Swaps in an antibody Fv against a DUF732 domain-containing protein

The target, from Mycolicibacter arupensis: MRPARCVFAAAVVATVFAAPSHADVDTDFAERLHGYGIYGARDYNAWLGKLVCKRLVNGVDHNAFDSVAFVGNNLHGSDTEQAWQFVGTALSTYCPDKTIVLEQAGGIR

The starting Fv: VH: QVQLQESGPGLVEPSGTLSLTCAVSGGSDYVLYRYTWVRQTPGTGLEWIGEILLERITNYNPSLKSRVTISVDKSKNQFSLKLSSVIAADTAAYYCARRFILDPDSLYWGQGTLVTVSS VL: DIQMTQSPSSLSASVGDRVSITCRASQNVGSRLNWYQQKPGKAPKLLINAASSLLSGVPSRVSGSGSGTDFTLTISSLQSEDFATYYCQQNHLDTRTFGQGTKVEIK

Predicted structure:
Amino acid sequence: MRPARCVFAAAVVATVFAAPSHADVDTDFAERLHGYGIYGARDYNAWLGKLVCKRLVNGVDHNAFDSVAFVGNNLHGSDTEQAWQFVGTALSTYCPDKTIVLEQAGGIR
Amino acid sequence: QVQLQESGPGLVEPSGTLSLTCAVSGGSDYVLYRYTWVRQTPGTGLEWIGEILLERITNYNPSLKSRVTISVDKSKNQFSLKLSSVIAADTAAYYCARRFILDPDSLYWGQGTLVTVSS
Amino acid sequence: DIQMTQSPSSLSASVGDRVSITCRASQNVGSRLNWYQQKPGKAPKLLINAASSLLSGVPSRVSGSGSGTDFTLTISSLQSEDFATYYCQQNHLDTRTFGQGTKVEIK
């Protein structure tokens, strides 16, 4: 059987394995989380981090404390600092324009 | 470059209050800092005293918790340690540290200050 | 309360030696384990966080491994600047506990 010609499979397969570096944003997010000792499924953490951003944009969460509470309920085994680290990393990775909520959290007391 | 410096009385009477301040100079205006106090004796090594995050979230060593208060004065770029009812075993070198919680490489220490508890 | 026990308490080694220091937690701390280096009269220096993540500027001869309760710091080829005291520290949840330290001395 000669499938390589039919689907450009040899070139497409080689390009897929050679071209992608794995430096995509979700992989970068997972690697940054590992520096805090936050492990778990890459795609779950990426989904959760993107949801932090969506909840702030849509007004479900109003400040960083709301986002941290949401993460604490959904990132099992995390401590208080790790929930903040997750939120901060998610904002800087997926919605940098929302990092202002971290500065505002310092002012809320 | 960020610099930290401990200050306070080097001698404290038993049953009194140990009070130290850590002054921070240089660096960026980040909000999420972890401010930490650690102490050390030659016989006991390093002991974590406690930390404060965002000027309000405190975690203290359980063995010291009833006697410890850590606070931040952001307007002066300072944070402090108070340890009440001191005893001879509280004689140690005291270190302050601060880290931006999103950057492990941002951990900076003071040079340490010796506090002696004696009459 | 999570206790951290380091082994050995001291060791003597020569430049070029491989050395390993172990740290045992009294409870599962996941990968929430840091390694510090301290030289006399100086504040501690963080080498490794999250069990195996090297800080910037830490030479690649330094490595950390382990998870749960058993952790190891390894220096694959000891250099003159590596003679110091090494501390592990657990940071699981809301407490921090240092091990008692391991002094690495020149032989």

The site spans helical target residues, including Tyr36, Phe65, Thr80, Glu81, Trp84 and Gln85, and loop residues such as Tyr39 and Asp79. Numbering is sequential along each chain. Binder residues are marked heavy or light, and all others belong to the target. Every swap's effect is inferred from modelling, so structures and outcomes alike are computed rather than measured. Each candidate is compared with the parent sequence, the best design so far.

1. What follows from heavy p.Leu32Val / light p.Arg32Leu / light p.Ser53Ile? Heavy Leu32 rests against Trp84 and Leu102, light Arg32 hydrogen-bonds to Gln82 and the Gly77 backbone, and light Ser53 grazes His34 and Gly35. Predicted binding is far weaker, and the parent sequence stays. The model finds no reliable placement for the Fv. Lost packing or hydrogen bonds could be responsible, but no single swap can be blamed.

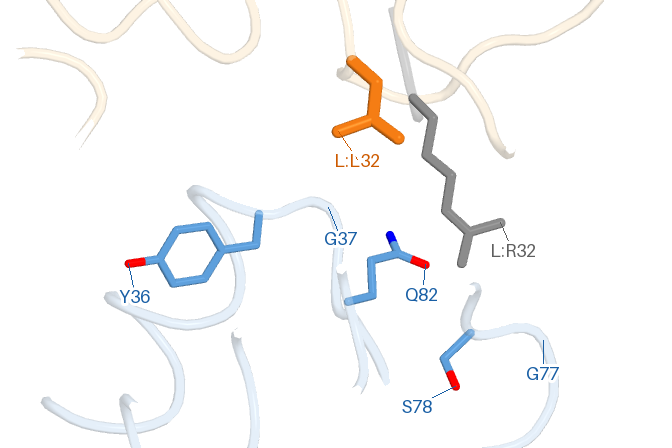
Light p.Arg32Leu near Gly77 and Gln82, with the old side chain gray, the new one orange and target residues blue. Only one of the repeated predictions is pictured each time, with dashes for its possible hydrogen bonds; only those that persist from model to model count as bonds in the text.

2. Light Ser31, in CDR-L1, lies against Tyr39. How does light p.Ser31Tyr fare? It is predicted to be beneficial and enters the parent sequence. The new tyrosine also meets Tyr39, and its ring probably covers more of that aromatic neighbor than serine can.

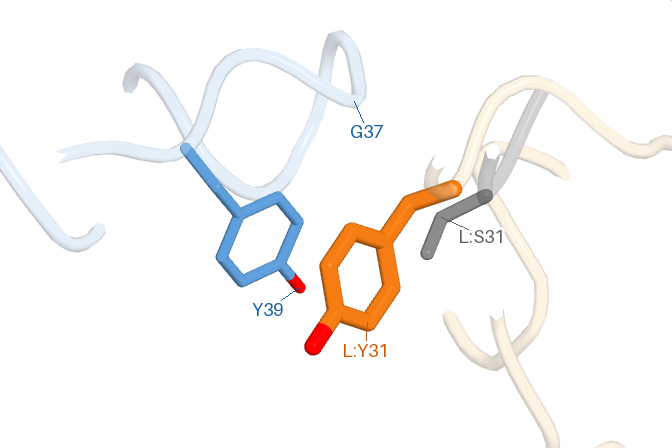
Light p.Ser31Tyr with Gly37 and Tyr39.

3. What does heavy p.Leu32Tyr do in CDR-H1, where the leucine contacts Trp84 and target Leu102? It is strongly disfavored by the calculation and is dropped. Tyrosine keeps the Leu102 contact but loses Trp84, suggesting that a long, flat ring fits this hydrophobic spot less well than leucine.

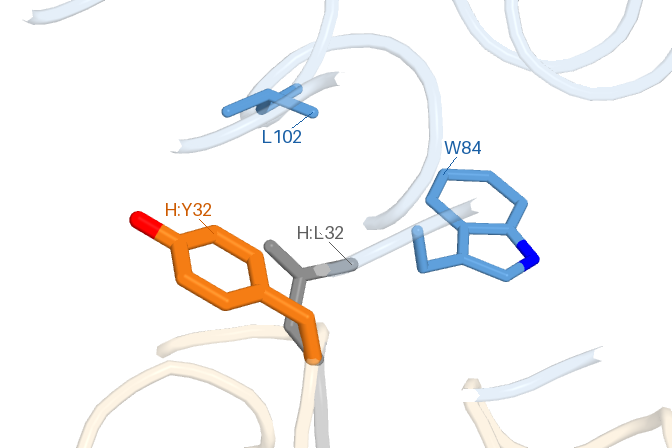
Heavy p.Leu32Tyr with Trp84 and target Leu102.

4. Light Ser53 skims His34 and Gly35, while light Asp94 in CDR-L3 hydrogen-bonds to Asp79 and Thr80. What is the effect of light p.Ser53Asn / light p.Asp94Asn? The pair is predicted to boost binding, and both are kept. Light Asn53 only brushes Gly35. Light Asn94 preserves the hydrogen bonds without placing a negative charge beside Asp79. Relief of that repulsion is a plausible cause, although neither swap is tested alone.

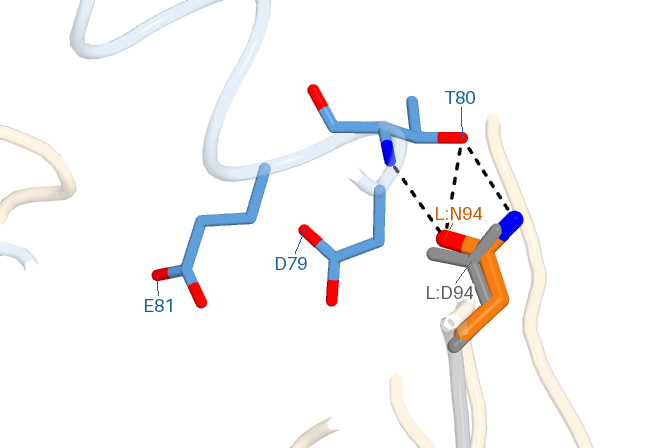
Light p.Asp94Asn with Asp79, Thr80 and Glu81.

5. Heavy Ile57, in CDR-H2, leans on Thr80. Does heavy p.Ile57Lys change anything? The swap is predicted to be neutral and is not adopted. Lysine still meets Thr80, perhaps because its hydrocarbon stem can stand in for isoleucine. Elsewhere, heavy Lys74 gains a hydrogen bond to Gly106 and light Arg32 rearranges, with no net benefit.

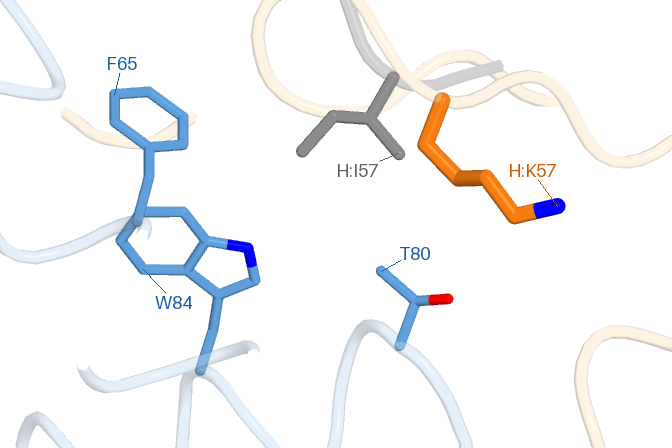
Heavy p.Ile57Lys with Phe65, Thr80 and Trp84.

6. What about light p.Leu93Lys, where the CDR-L3 leucine only skirts Gly77, Ser78 and Asp79? Predicted binding is essentially unchanged, so leucine stays. Lysine is just as peripheral and forms no salt bridge with Asp79, which probably leaves its charge little to contribute.

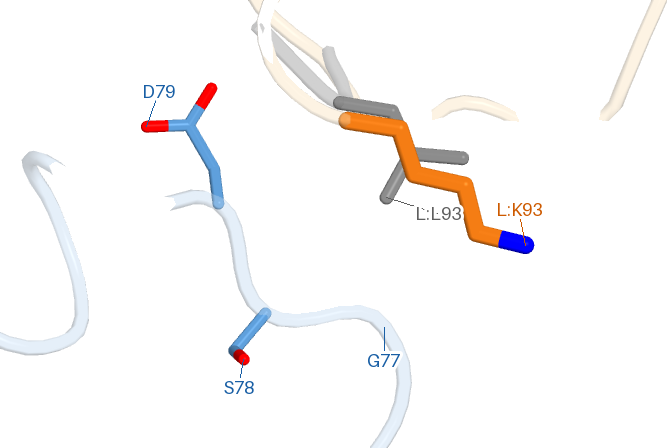
Light p.Leu93Lys with Gly77, Ser78 and Asp79.

7. Light Arg96, in CDR-L3, forms salt bridges with Asp79 and Glu81. How does light p.Arg96Asn compare? It is predicted to be deleterious and is discarded. Asparagine, shorter and uncharged, makes no lasting target contact, and light Arg32 also exchanges hydrogen-bond partners. The likely cost is the loss of a positive charge that reaches both acids.

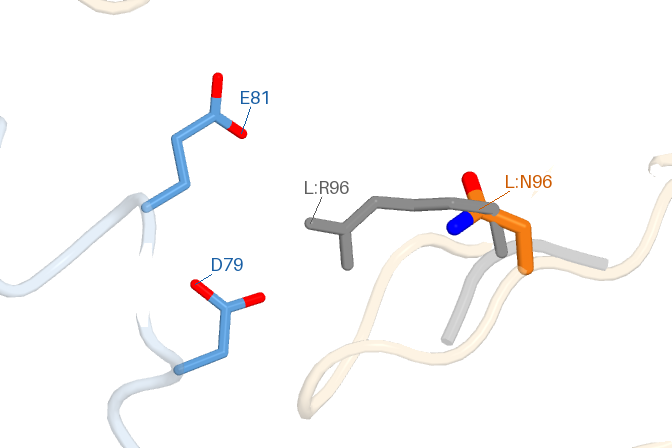
Light p.Arg96Asn with Asp79 and Glu81.

8. Heavy Arg56, in CDR-H2, lies against Phe65. What happens with heavy p.Arg56Trp? The calculation disfavors it, and arginine remains. Tryptophan touches both Phe65 and Arg109, while heavy Arg34 loses its packing against Glu81. The rigid ring may disturb the surrounding fit, but the contacts give no clear explanation.

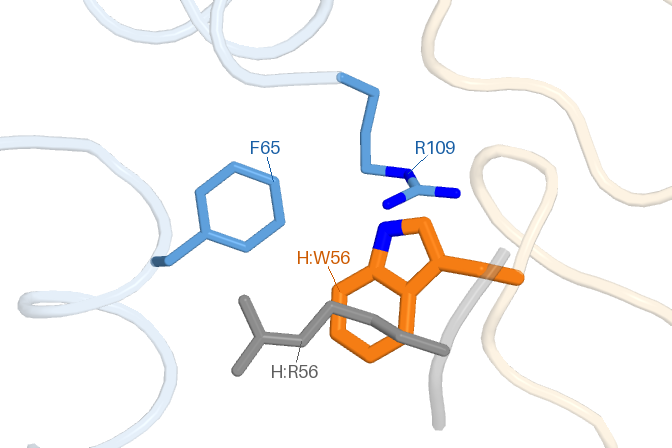
Heavy p.Arg56Trp with Phe65 and Arg109.

9. How does heavy p.Val31Phe fare in CDR-H1, where valine contacts Glu103 and Gly106? It is predicted to be harmless but no better, and is left out. Phenylalanine reaches Phe65, Ala105, Gly106 and Arg109, and heavy Ile101 gains contact with Trp84. Losses may offset these gains, since heavy Arg34 no longer packs against Glu81, nor heavy Leu102 against Gly88.

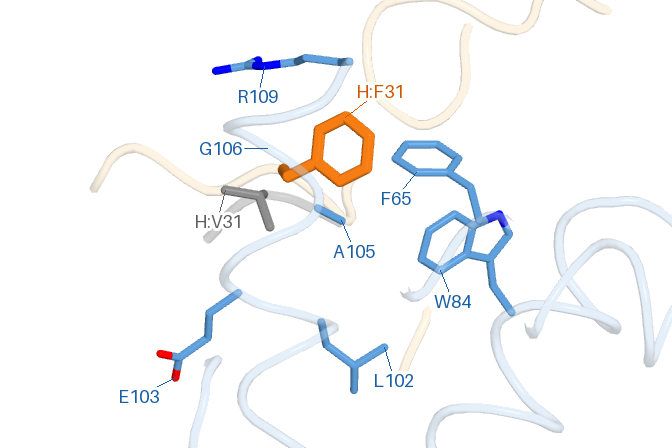
Heavy p.Val31Phe with Phe65, Glu103, Ala105, Gly106 and Arg109.

10. Light Leu93 still sits at the fringe of Gly77, Ser78 and Asp79. What does light p.Leu93Arg bring? The calculation shows no real preference, and the parent sequence stands. Like lysine, arginine merely grazes the loop, so a positive charge near an acid apparently does little without pairing with it.

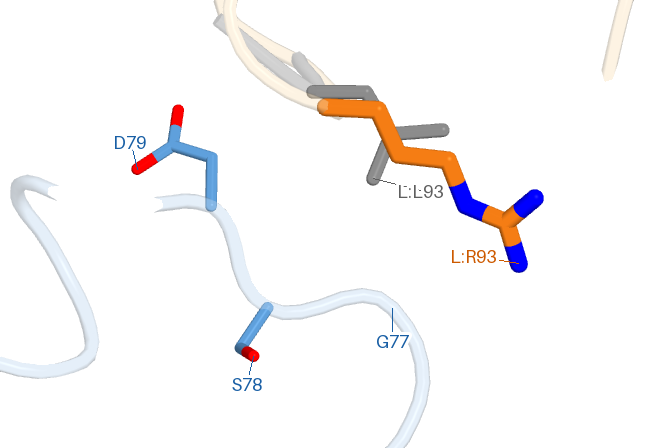
Light p.Leu93Arg with Gly77, Ser78 and Asp79.

11. Heavy Val31 touches Glu103 and Gly106, light Ala50 skims His34 through Gly37, and light Leu93 skirts Gly77 through Asp79. What comes of heavy p.Val31Ile / light p.Ala50Met / light p.Leu93Lys? Predicted binding is weaker, and none is retained. The Fv shifts: heavy Ile31 meets Phe65 and Trp84, light Met50 meets Gly35, light Lys93 has no steady partner, and heavy Arg56 leaves Phe65. Because the lysine swap alone is predicted to be neutral, added bulk at the other positions is the likelier cause.

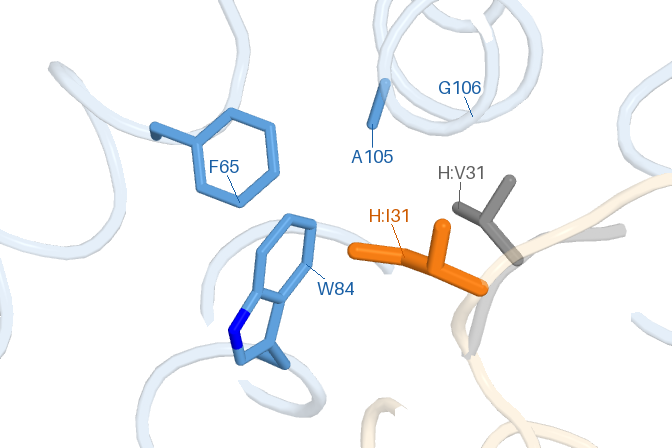
Heavy p.Val31Ile with Phe65, Trp84, Ala105 and Gly106, the old binder laid onto the new pose.

12. Heavy Ile57 rests on Thr80, while in CDR-H3 heavy Arg99 forms a salt bridge with Glu81 and heavy Phe100 has no steady target partner. What results from heavy p.Ile57Lys / heavy p.Arg99Gly / heavy p.Phe100Leu? The combination is predicted to be helpful, and all three join the parent sequence. Heavy Lys57 stays on Thr80, and neither new CDR-H3 residue holds onto the target. Heavy Tyr30, Leu32 and Lys74 gain contacts with Gly107, Ala105 and Gly106 respectively, while light Arg32 loses two hydrogen bonds. Since the lysine alone shows no predicted gain, the smaller CDR-H3 residues may let the Fv settle differently, though the direct contacts do not explain the benefit.

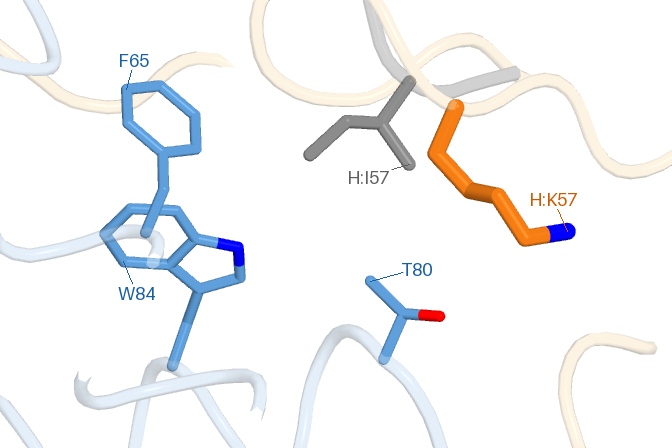
Heavy p.Ile57Lys with Phe65, Thr80 and Trp84.

13. Light Leu93 now makes a backbone hydrogen bond to Asp79. Does light p.Leu93Ala matter? It is predicted to be neutral and is not carried forward. Alanine only brushes Asp79. Together with lysine and arginine, this suggests that the side chain here contributes little.

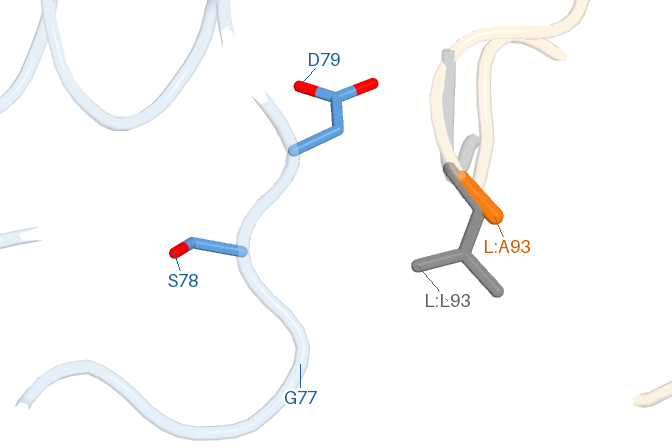
Light p.Leu93Ala with Gly77, Ser78 and Asp79.

14. Heavy Asp29 grazes Gly106 and Gly107, light Asn53 grazes Gly35, and light Asn94 hydrogen-bonds to Asp79 and Thr80. What follows from heavy p.Asp29Ser / light p.Asn53Ser / light p.Asn94Asp? The set is predicted to diminish binding and is rejected. Heavy Ser29 has no lasting contact, light Ser53 stays marginal, and light Asp94 keeps the hydrogen bonds but again puts like charges together at Asp79. This agrees with the repulsion proposed for candidate 4, without isolating it.

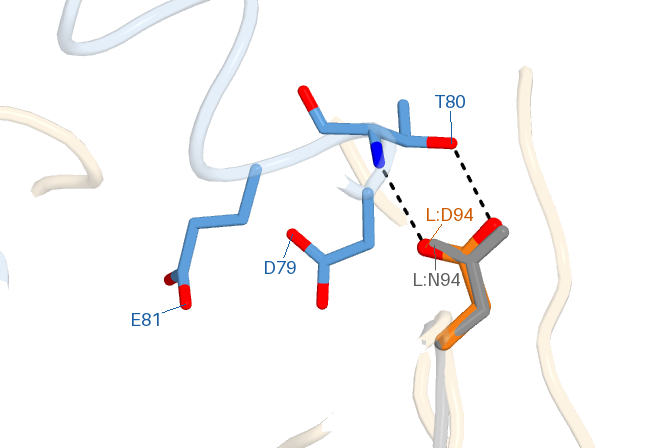
Light p.Asn94Asp with Asp79, Thr80 and Glu81.

15. Heavy Leu53 contacts Thr80, and heavy Leu102 in CDR-H3 lies against Gln85 and Gly88 while its backbone hydrogen-bonds to Tyr36. How does heavy p.Leu53Ile / heavy p.Leu102Asn fare? Predicted binding is much weaker, so both leucines stay. Heavy Ile53 still meets Thr80, whereas heavy Asn102 keeps the hydrogen bond but loses the packing. Putting a polar side chain against this helix is the likelier problem, though the swaps are not separated.

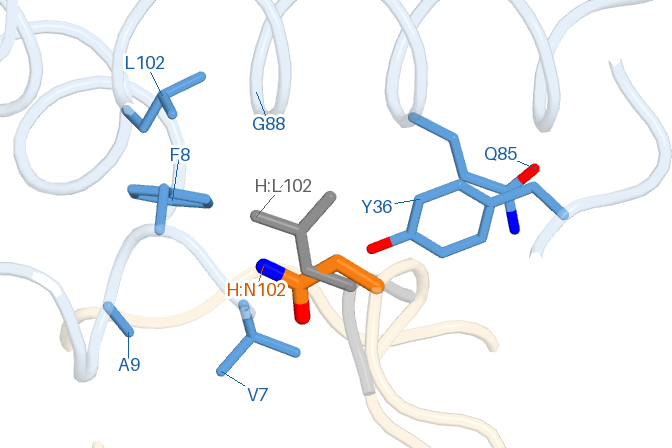
Heavy p.Leu102Asn with Tyr36, Gln85 and Gly88.

The best design is candidate 12, with far stronger predicted binding than the start and a confidently modelled interface. It carries heavy p.Ile57Lys / heavy p.Arg99Gly / heavy p.Phe100Leu / light p.Ser31Tyr / light p.Ser53Asn / light p.Asp94Asn.

Its sequence: VH: QVQLQESGPGLVEPSGTLSLTCAVSGGSDYVLYRYTWVRQTPGTGLEWIGEILLERKTNYNPSLKSRVTISVDKSKNQFSLKLSSVIAADTAAYYCARGLILDPDSLYWGQGTLVTVSS VL: DIQMTQSPSSLSASVGDRVSITCRASQNVGYRLNWYQQKPGKAPKLLINAASNLLSGVPSRVSGSGSGTDFTLTISSLQSEDFATYYCQQNHLNTRTFGQGTKVEIK

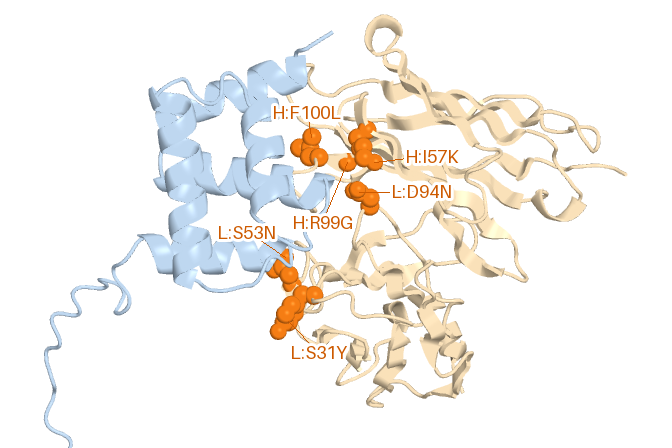
The final complex, with the target pale blue, the binder pale orange and side chains that differ from the start as orange spheres.

For this target, the predictions favor leucine at heavy 32 against Trp84 and a tyrosine ring at light 31 against Tyr39. At the acidic patch of Asp79 and Glu81 they favor arginine at light 96, with heavy Arg34 and light Arg32 adding salt bridges in the final model, although the one from heavy Arg99 appears dispensable. Evidence from combined swaps also points to a neutral hydrogen-bonding residue at light 94 and a hydrophobic leucine at heavy 102. Light 93 tolerates varied side chains, and heavy 57 accepts isoleucine or lysine. The predictions argue against tyrosine at heavy 32, tryptophan in place of heavy Arg56, removing light Arg96 and, less directly, an acid beside Asp79.